Designing a minibinder against flagellar protein FlbD

The surface this binder covers on FlbD, a flagellar protein from Myxococcia, comprises an exposed strand edge, a neighboring hairpin, one side of a helix and part of the C-terminal tail. The starting design, a 93-residue minibinder, pairs its second strand with that edge, rests its helices against hydrophobic side chains and lays its third strand along the tail.

Target sequence: MIWVTRLDGERVLLNDDQVLFVEATHDTLLVLSSGDRLRILESPEELVDRVAQWRQRIMGLSLLHELEPDPIGPGE

Starting design: GPDDRLSAEELREALVRVVPRLMPALRRLIRRYRNRPGYDEVVARLRRFLRLLETAPPADYERIFSAAFKDFFVVVLPDGDIRIYAVNPDPDQ

A model of the two together, with the target as the first chain:
């Protein structure tokens, strides 16, 4: 469980186990297994950091880290 | 409360739109890390995620993403690119 902040400033307690994926635009849109969608002020990186800290506290897991995508764009 | 709620069909449709971008991203990550020391477990989990997406009907996508979130945090960017964060891929010390 982690705290996140809605666009109107309301703090909401999120069960991070329910997140299926995240869309990152001007804000962060969480898509949950219930079908619920939640827009938050935290960046995806801030969200990931909080999830990592929470999981480290309860399960002893170590850091999350971003996997570097392979740049296969046409300009490469 | 949530901002809205997708029906089961709408959620499936959202996942169906993500999967075509996600599968190439997983393949690229597998290629990048398959020979890197310390990444064998991450690669195995990436291959499992990819295999499930390749073989399952869309009706199973919610379950596949839900299970994968234990290993990976999937972020869709505005340009359609995918960022993936791995939870500690090797829990040994």
């Amino acid at each position: 469980m982690i705290w996140v902040t809605r666009l109107d400033g309301e703090r909401v307690l999120l069960n991070d186990d329910q997140v299926l994926f995240v869309e990152a635009t001007h804000d962060t849109l969480l898509v949950l297994s219930s079908g619920d969608r939640l827009r938050i002020l935290e960046s995806p990186e801030e969200l990931v950091d909080r999830v990592a800290q929470w999981r480290q506290r309860i399960m002893g897991l170590s850091l999350l880290h971003e996997l570097e995508p392979d740049p296969i764009g046409p300009g490469e | 409360g949530p901002d809205d709620r997708l029906s089961a069909e709408e959620l499936r449709e959202a996942l169906v739109r993500v999967v075509p971008r996600l599968m190439p991203a997983l393949r690229r990550l597998i290629r990048r890390y398959r020979n890197r020391p310390g990444y064998d477990e991450v690669v195995a989990r990436l291959r499992r995620f990819l295999r499930l997406l390749e073989t399952a009907p869309p009706a199973d996508y919610e379950r596949i993403f839900s299970a994968a979130f234990k290993d990976f945090f999937v972020v869709v960017l505005p340009d359609g690119d995918i960022r993936i964060y791995a939870v500690n891929p090797d829990p040994d010390q």

All structures here are computed, and every statement about binding comes from a prediction rather than a measurement. Each trial mutates the binder and is compared with the working design, the best so far.

The first trial is L15->G + N88->A, and its predicted effect on target engagement is a large reduction. Binder L15, in the first helix, lies against target L20 and F21, while loop residue N88 only grazes target L61 and L63. The variant cannot be placed reliably on the target. Glycine removes a hydrophobic side chain and tends to destabilize helices, making it the likelier cause, but the mutations are not tested separately.

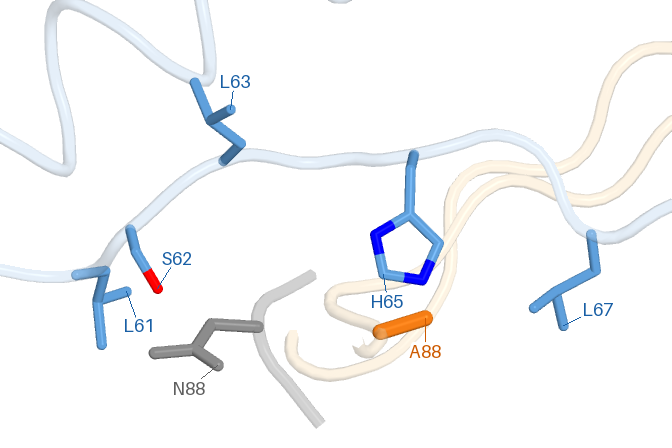
N88->A, laid onto the earlier design's pose near target L61, L63 and H65, with the old side chain gray, the new one orange and target residues blue. Here and below, any dashes link polar atoms that lie close in one sampled model; the discussion ignores those that don't recur across predictions.

Next is I84->R, which, per the model, severely impairs recognition of the target. Binder I84, in the third strand, forms a backbone hydrogen bond with target L67. Arginine could make the same bond, yet no dependable binding arrangement emerges. A long, charged side chain may disturb the hydrophobic packing that holds this strand in place.

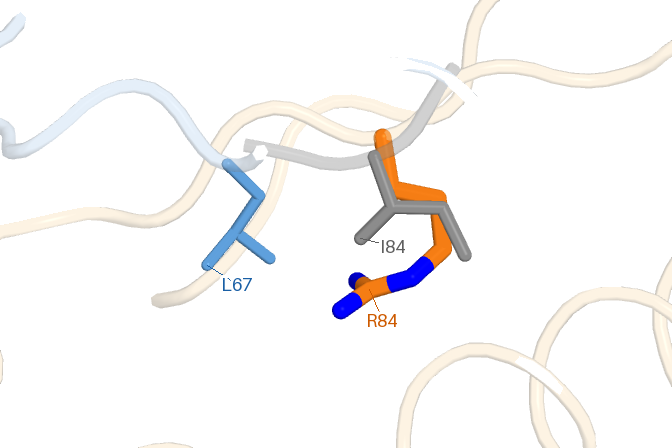
I84->R beside target L67.

Under Y85->F + V87->P, predicted binding is essentially unaffected. Removing the hydroxyl from binder Y85 costs a hydrogen bond to target E45, but the ring still meets target V48, H65 and E66. Proline keeps the loop's contact with target L64, and new contacts with target R55 and T25 appear elsewhere. The hydroxyl may be dispensable, or those gains may offset its loss. Neither mutation is kept.

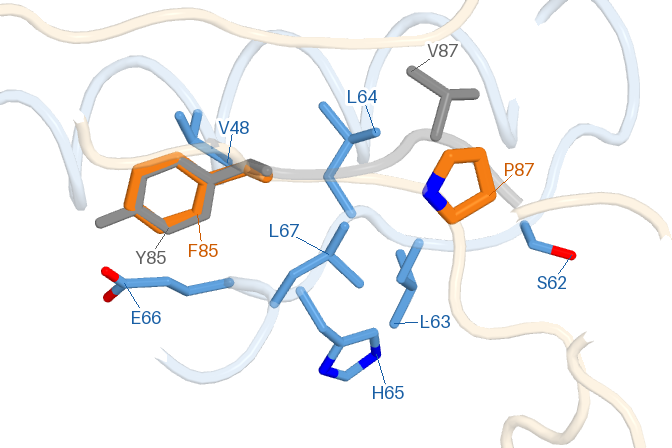
Y85->F + V87->P near target V48, L64, H65 and E66.

What F69->A + R83->K produces in the prediction is tighter binding. Binder F69, in the third helix, leans on target D16 and V19; alanine gives up those contacts, and its backbone hydrogen-bonds to target R55. Lysine in the third strand preserves arginine's salt bridges to target E45 and E66, while binder F65 loses touch with target F21. Removing the ring may let the helix settle better, though neither mutation can be credited alone. Both enter the working design.

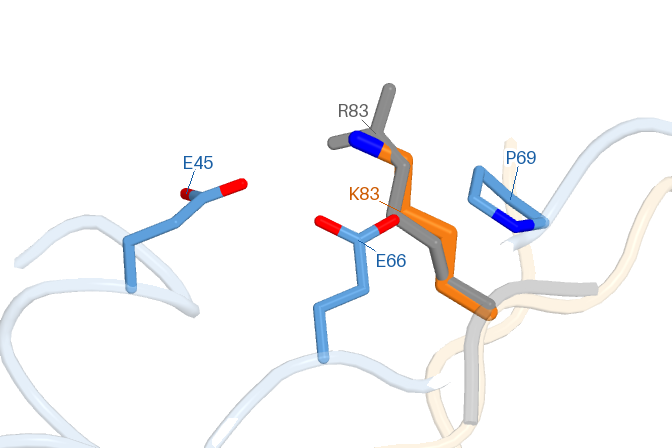
R83->K with target E45, E66 and P69.

With L29->D, the modelled complex seems more tightly bound. Leucine in the binder's first helix rests on target L67 and E68, whereas aspartate hardly reaches L67. Backbone bonds from binder I84 and A86 to the tail also disappear, but binder V87 now meets target V51, and binder P89 meets target M59. A looser grip on the tail may free the binder to sit against the target's helix. D29 is carried forward.

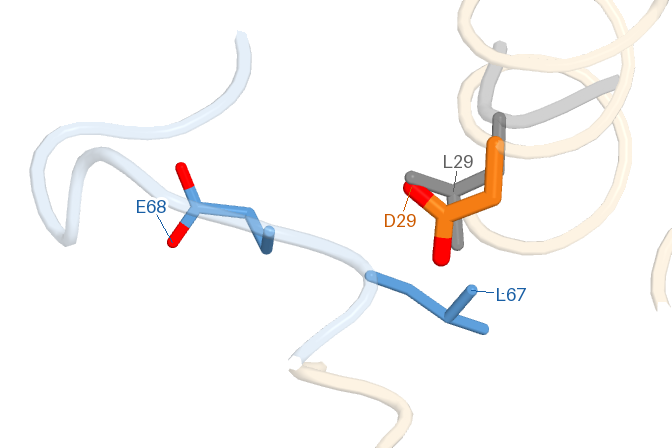
L29->D beside target L67 and E68.

L11->F + Q93->D probably impairs binding. In the binder's first helix, phenylalanine keeps leucine's contact with target L20 and adds V31, S33 and G35. However, binder R5 and L6 lose their packing against target G35, and binder L15 loses target L20. The ring seems to displace its neighbors. Terminal residue 93 has no lasting target contact in either form, although its new charge could contribute. The pair is discarded.

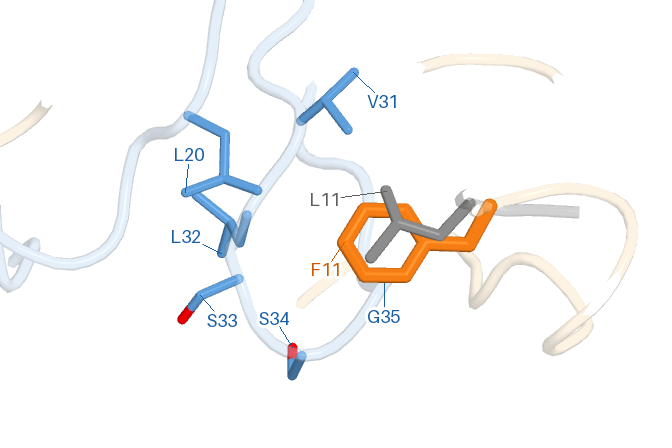
L11->F among target L20, V31, S33 and G35.

For D81->E, predicted target engagement is comparable to that of the working design. Neither acid at this position in the binder's third strand holds a contact with the target, so lengthening the side chain while keeping its charge has little to act on. D81 stays.

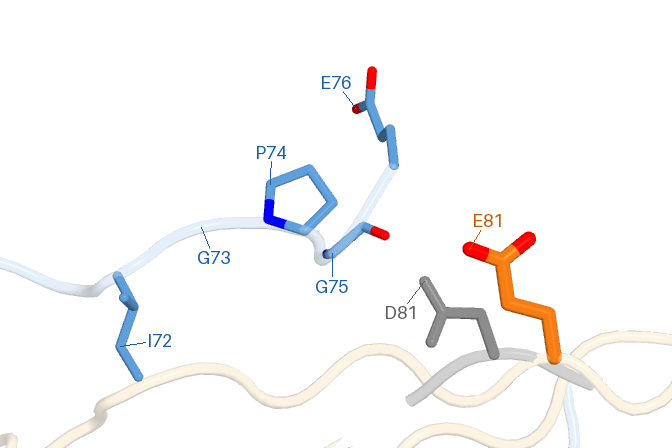
D81->E with the target's tail from I72 to E76.

According to the model, D29->F weakens recognition of the target. Where aspartate only brushes target L67, the ring lies against L67, E68 and P69. Binder I84 regains its backbone bond to the tail, and binder R31 forms a salt bridge with target D70. Meanwhile, contacts from binder V76, V87 and P89 to target E23, V51 and M59 are lost. Holding the tail appears to come at the expense of the folded surface, and D29 remains.

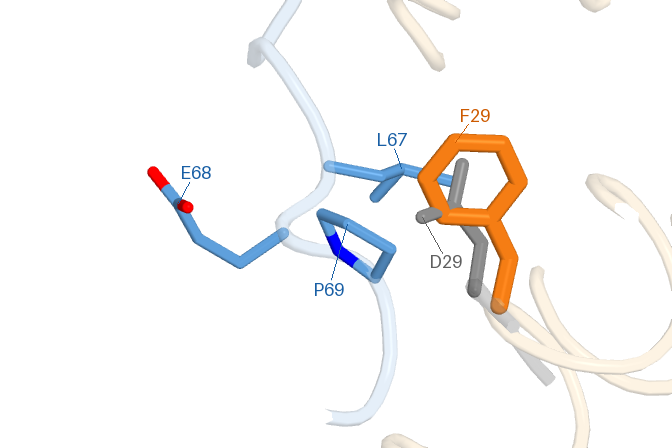
D29->F against target L67, E68 and P69.

Under F73->W, computed binding is about the same. Binder F73, in the second strand, occupies a hydrophobic patch formed by target V19, L47, V48 and V51. Tryptophan keeps these contacts and adds target V22, but the binder shifts. Accommodating the larger ring may cancel the value of the extra contact, and it is not adopted.

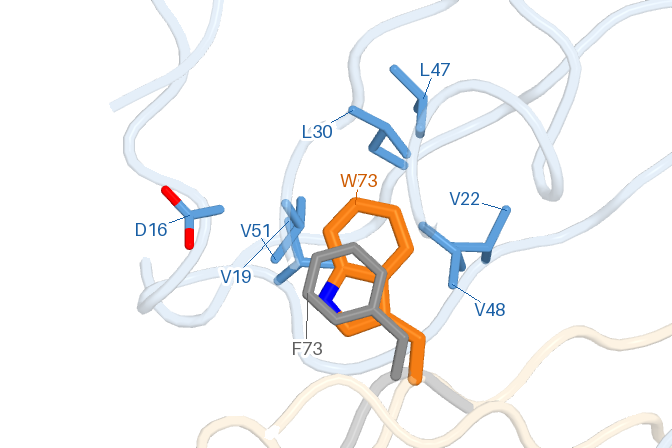
F73->W among target V19, V22, L47, V48 and V51.

What E62->L yields is essentially unaltered predicted binding. Glutamate in the binder's third helix just skims target L20 and S33, and leucine sits against both. Binder A86 and P89 also pick up tail contacts. The contacts do not explain why this added packing brings no benefit, and E62 stays.

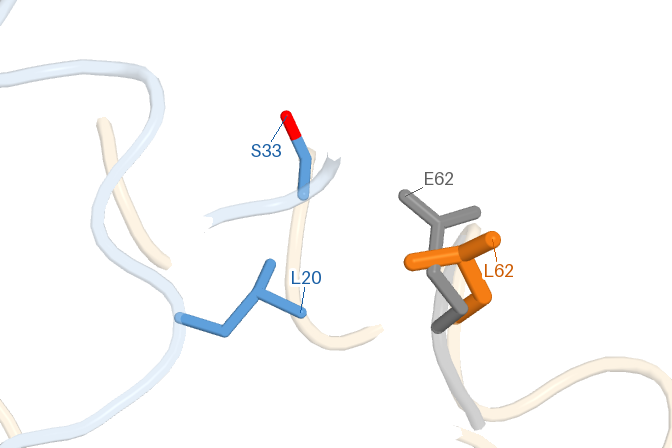
E62->L beside target L20 and S33.

With L46->F, the modelled complex seems just as tightly bound. Leucine in the binder's second helix touches target L67, while phenylalanine scarcely does, despite its size. This suggests that the tail contact contributes little here. The working design is unchanged.

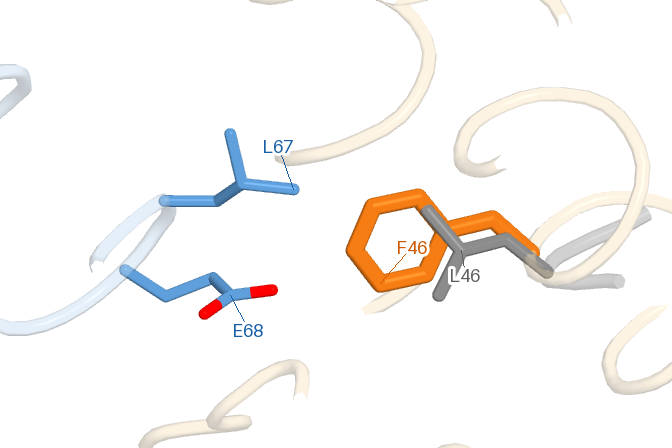
L46->F near target L67 and E68.

R32->K + I84->L probably makes little difference to binding. Binder R32, in the first helix, contacts target P69, and binder I84 contacts target L67; neither replacement keeps a stable hold on the target. Binder F73 gains target V22. Again tail contacts look expendable, and leucine, unlike the earlier arginine, preserves the hydrophobic character of position 84. Neither mutation is retained.

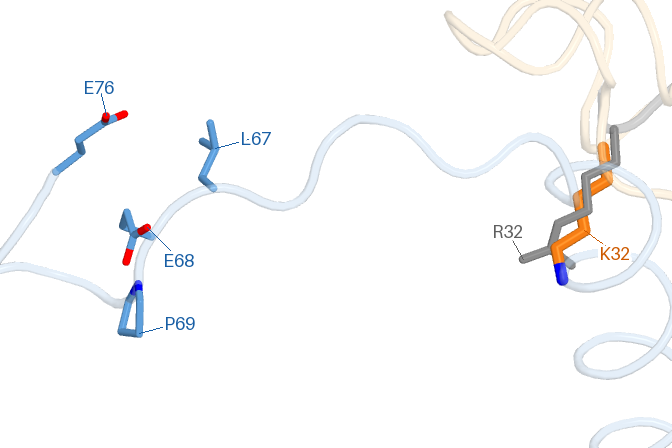
R32->K near target L67, E68, P69 and E76.

For D29->I, predicted target engagement is reduced. Isoleucine replaces aspartate's glancing contact with packing against target L67 and P69, and binder R28 now hydrogen-bonds to target D70. Binder P89 again loses target M59. Leucine, phenylalanine and isoleucine all fare worse than aspartate here, supporting the inference that a hydrophobic side chain draws the tail into a less favorable arrangement. D29 is kept.

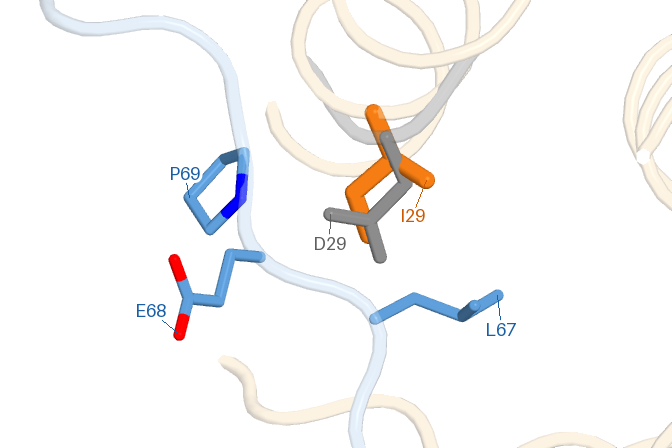
D29->I against target L67, E68 and P69.

Per the model, F73->M enhances recognition of the target. Methionine retains phenylalanine's contacts with target V19, V48 and V51, and exchanges L47 for V22. The binder shifts, and its Y39 meets target I72. Tryptophan also reaches V22 without a gain, so the advantage may lie in how a flexible chain fits the patch compared with a rigid ring. M73 joins the working design.

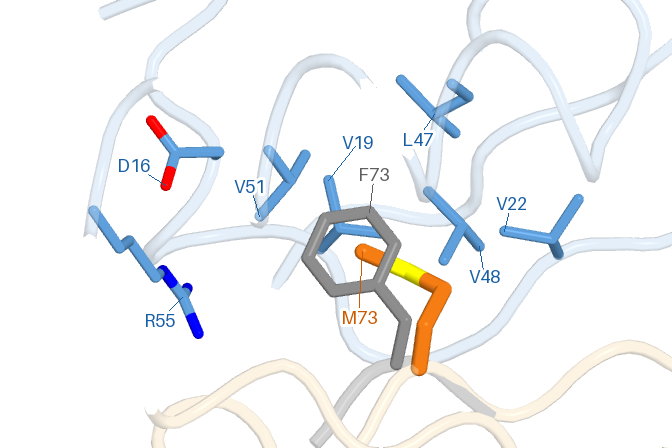
F73->M among target V19, V22, L47, V48 and V51.

Under V74->T + V87->S, predicted binding is worse. Threonine in the binder's second strand keeps valine's backbone pairing with target V22 and its contact with F21, but puts a hydroxyl beside that aromatic ring. Serine leaves target V51 for L64 in the tail. The binder moves, gaining other tail contacts, while its P89 loses target R55 and Q56 and its Y39 loses target I72. Either polar replacement could be responsible, and both are dropped.

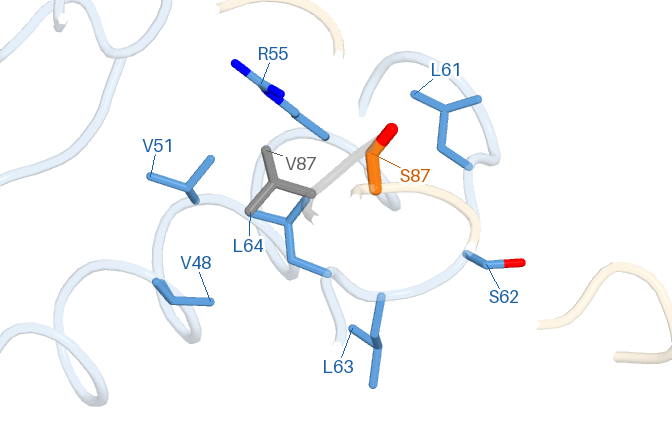
V87->S near target V51, R55 and L64.

What R5->Q gives in the prediction is much the same binding. Binder R5, in the first strand, lies against target G35 and D36 and forms a salt bridge with D36. Glutamine keeps the packing and hydrogen-bonds to D36 and the backbone of target S34, apparently an adequate substitute for the charge pair. Contacts around target I72 and G73 also rearrange. R5 stays.

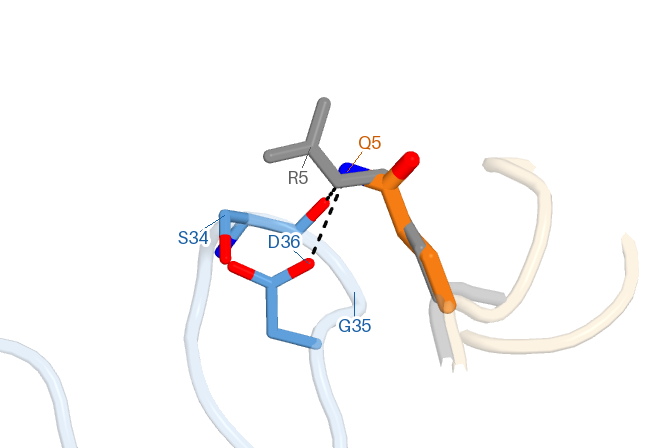
R5->Q beside target S34, G35 and D36.

The best design overall carries L29->D + F69->A + F73->M + R83->K. It is predicted to bind far better than the starting design, with a confidently modelled interface.

Final design: GPDDRLSAEELREALVRVVPRLMPALRRDIRRYRNRPGYDEVVARLRRFLRLLETAPPADYERIFSAAAKDFMVVVLPDGDIKIYAVNPDPDQ

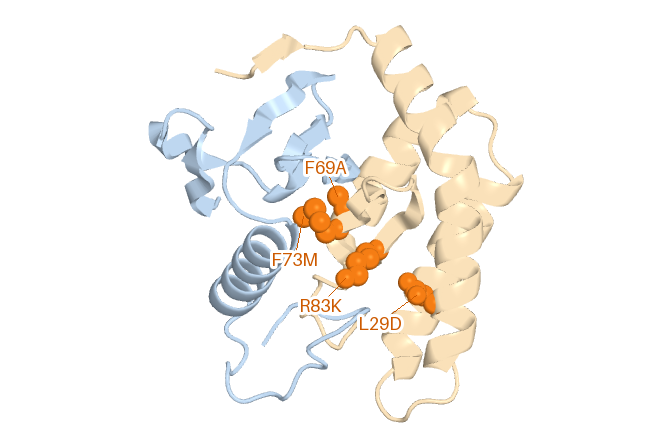
The whole final complex, with the target pale blue, the binder pale orange and side chains that differ from the start as orange spheres.

The predictions favor a binder anchored on the folded part of FlbD. Binder V74 and V76 pair with the backbone of target V22 and A24. The binder's N-terminal strand follows target G35 to R39, with D3 and D4 forming salt bridges to target R6 and R37, and either arginine or glutamine serving at position 5. Target L20 and F21 are covered by hydrophobic side chains at binder positions 11, 15, 18, 65 and 74. The patch around target V19, V22, V48 and V51 prefers methionine to either ring tried at binder position 73. Along the target's helix, the favored design places backbone groups of binder A69 and K70 at R55, the Y85 ring on V48, V87 on V51 and P89 near M59.

The predictions disfavor hydrophobic side chains at binder position 29, where aspartate does best, and arginine at 84. Glycine at 15, phenylalanine at 11 and polar replacements at 74 and 87 also warrant caution, although each is seen only alongside another mutation. Extra contacts with the target's tail around L67 are not worth pursuing at the cost of those with its helix and strands.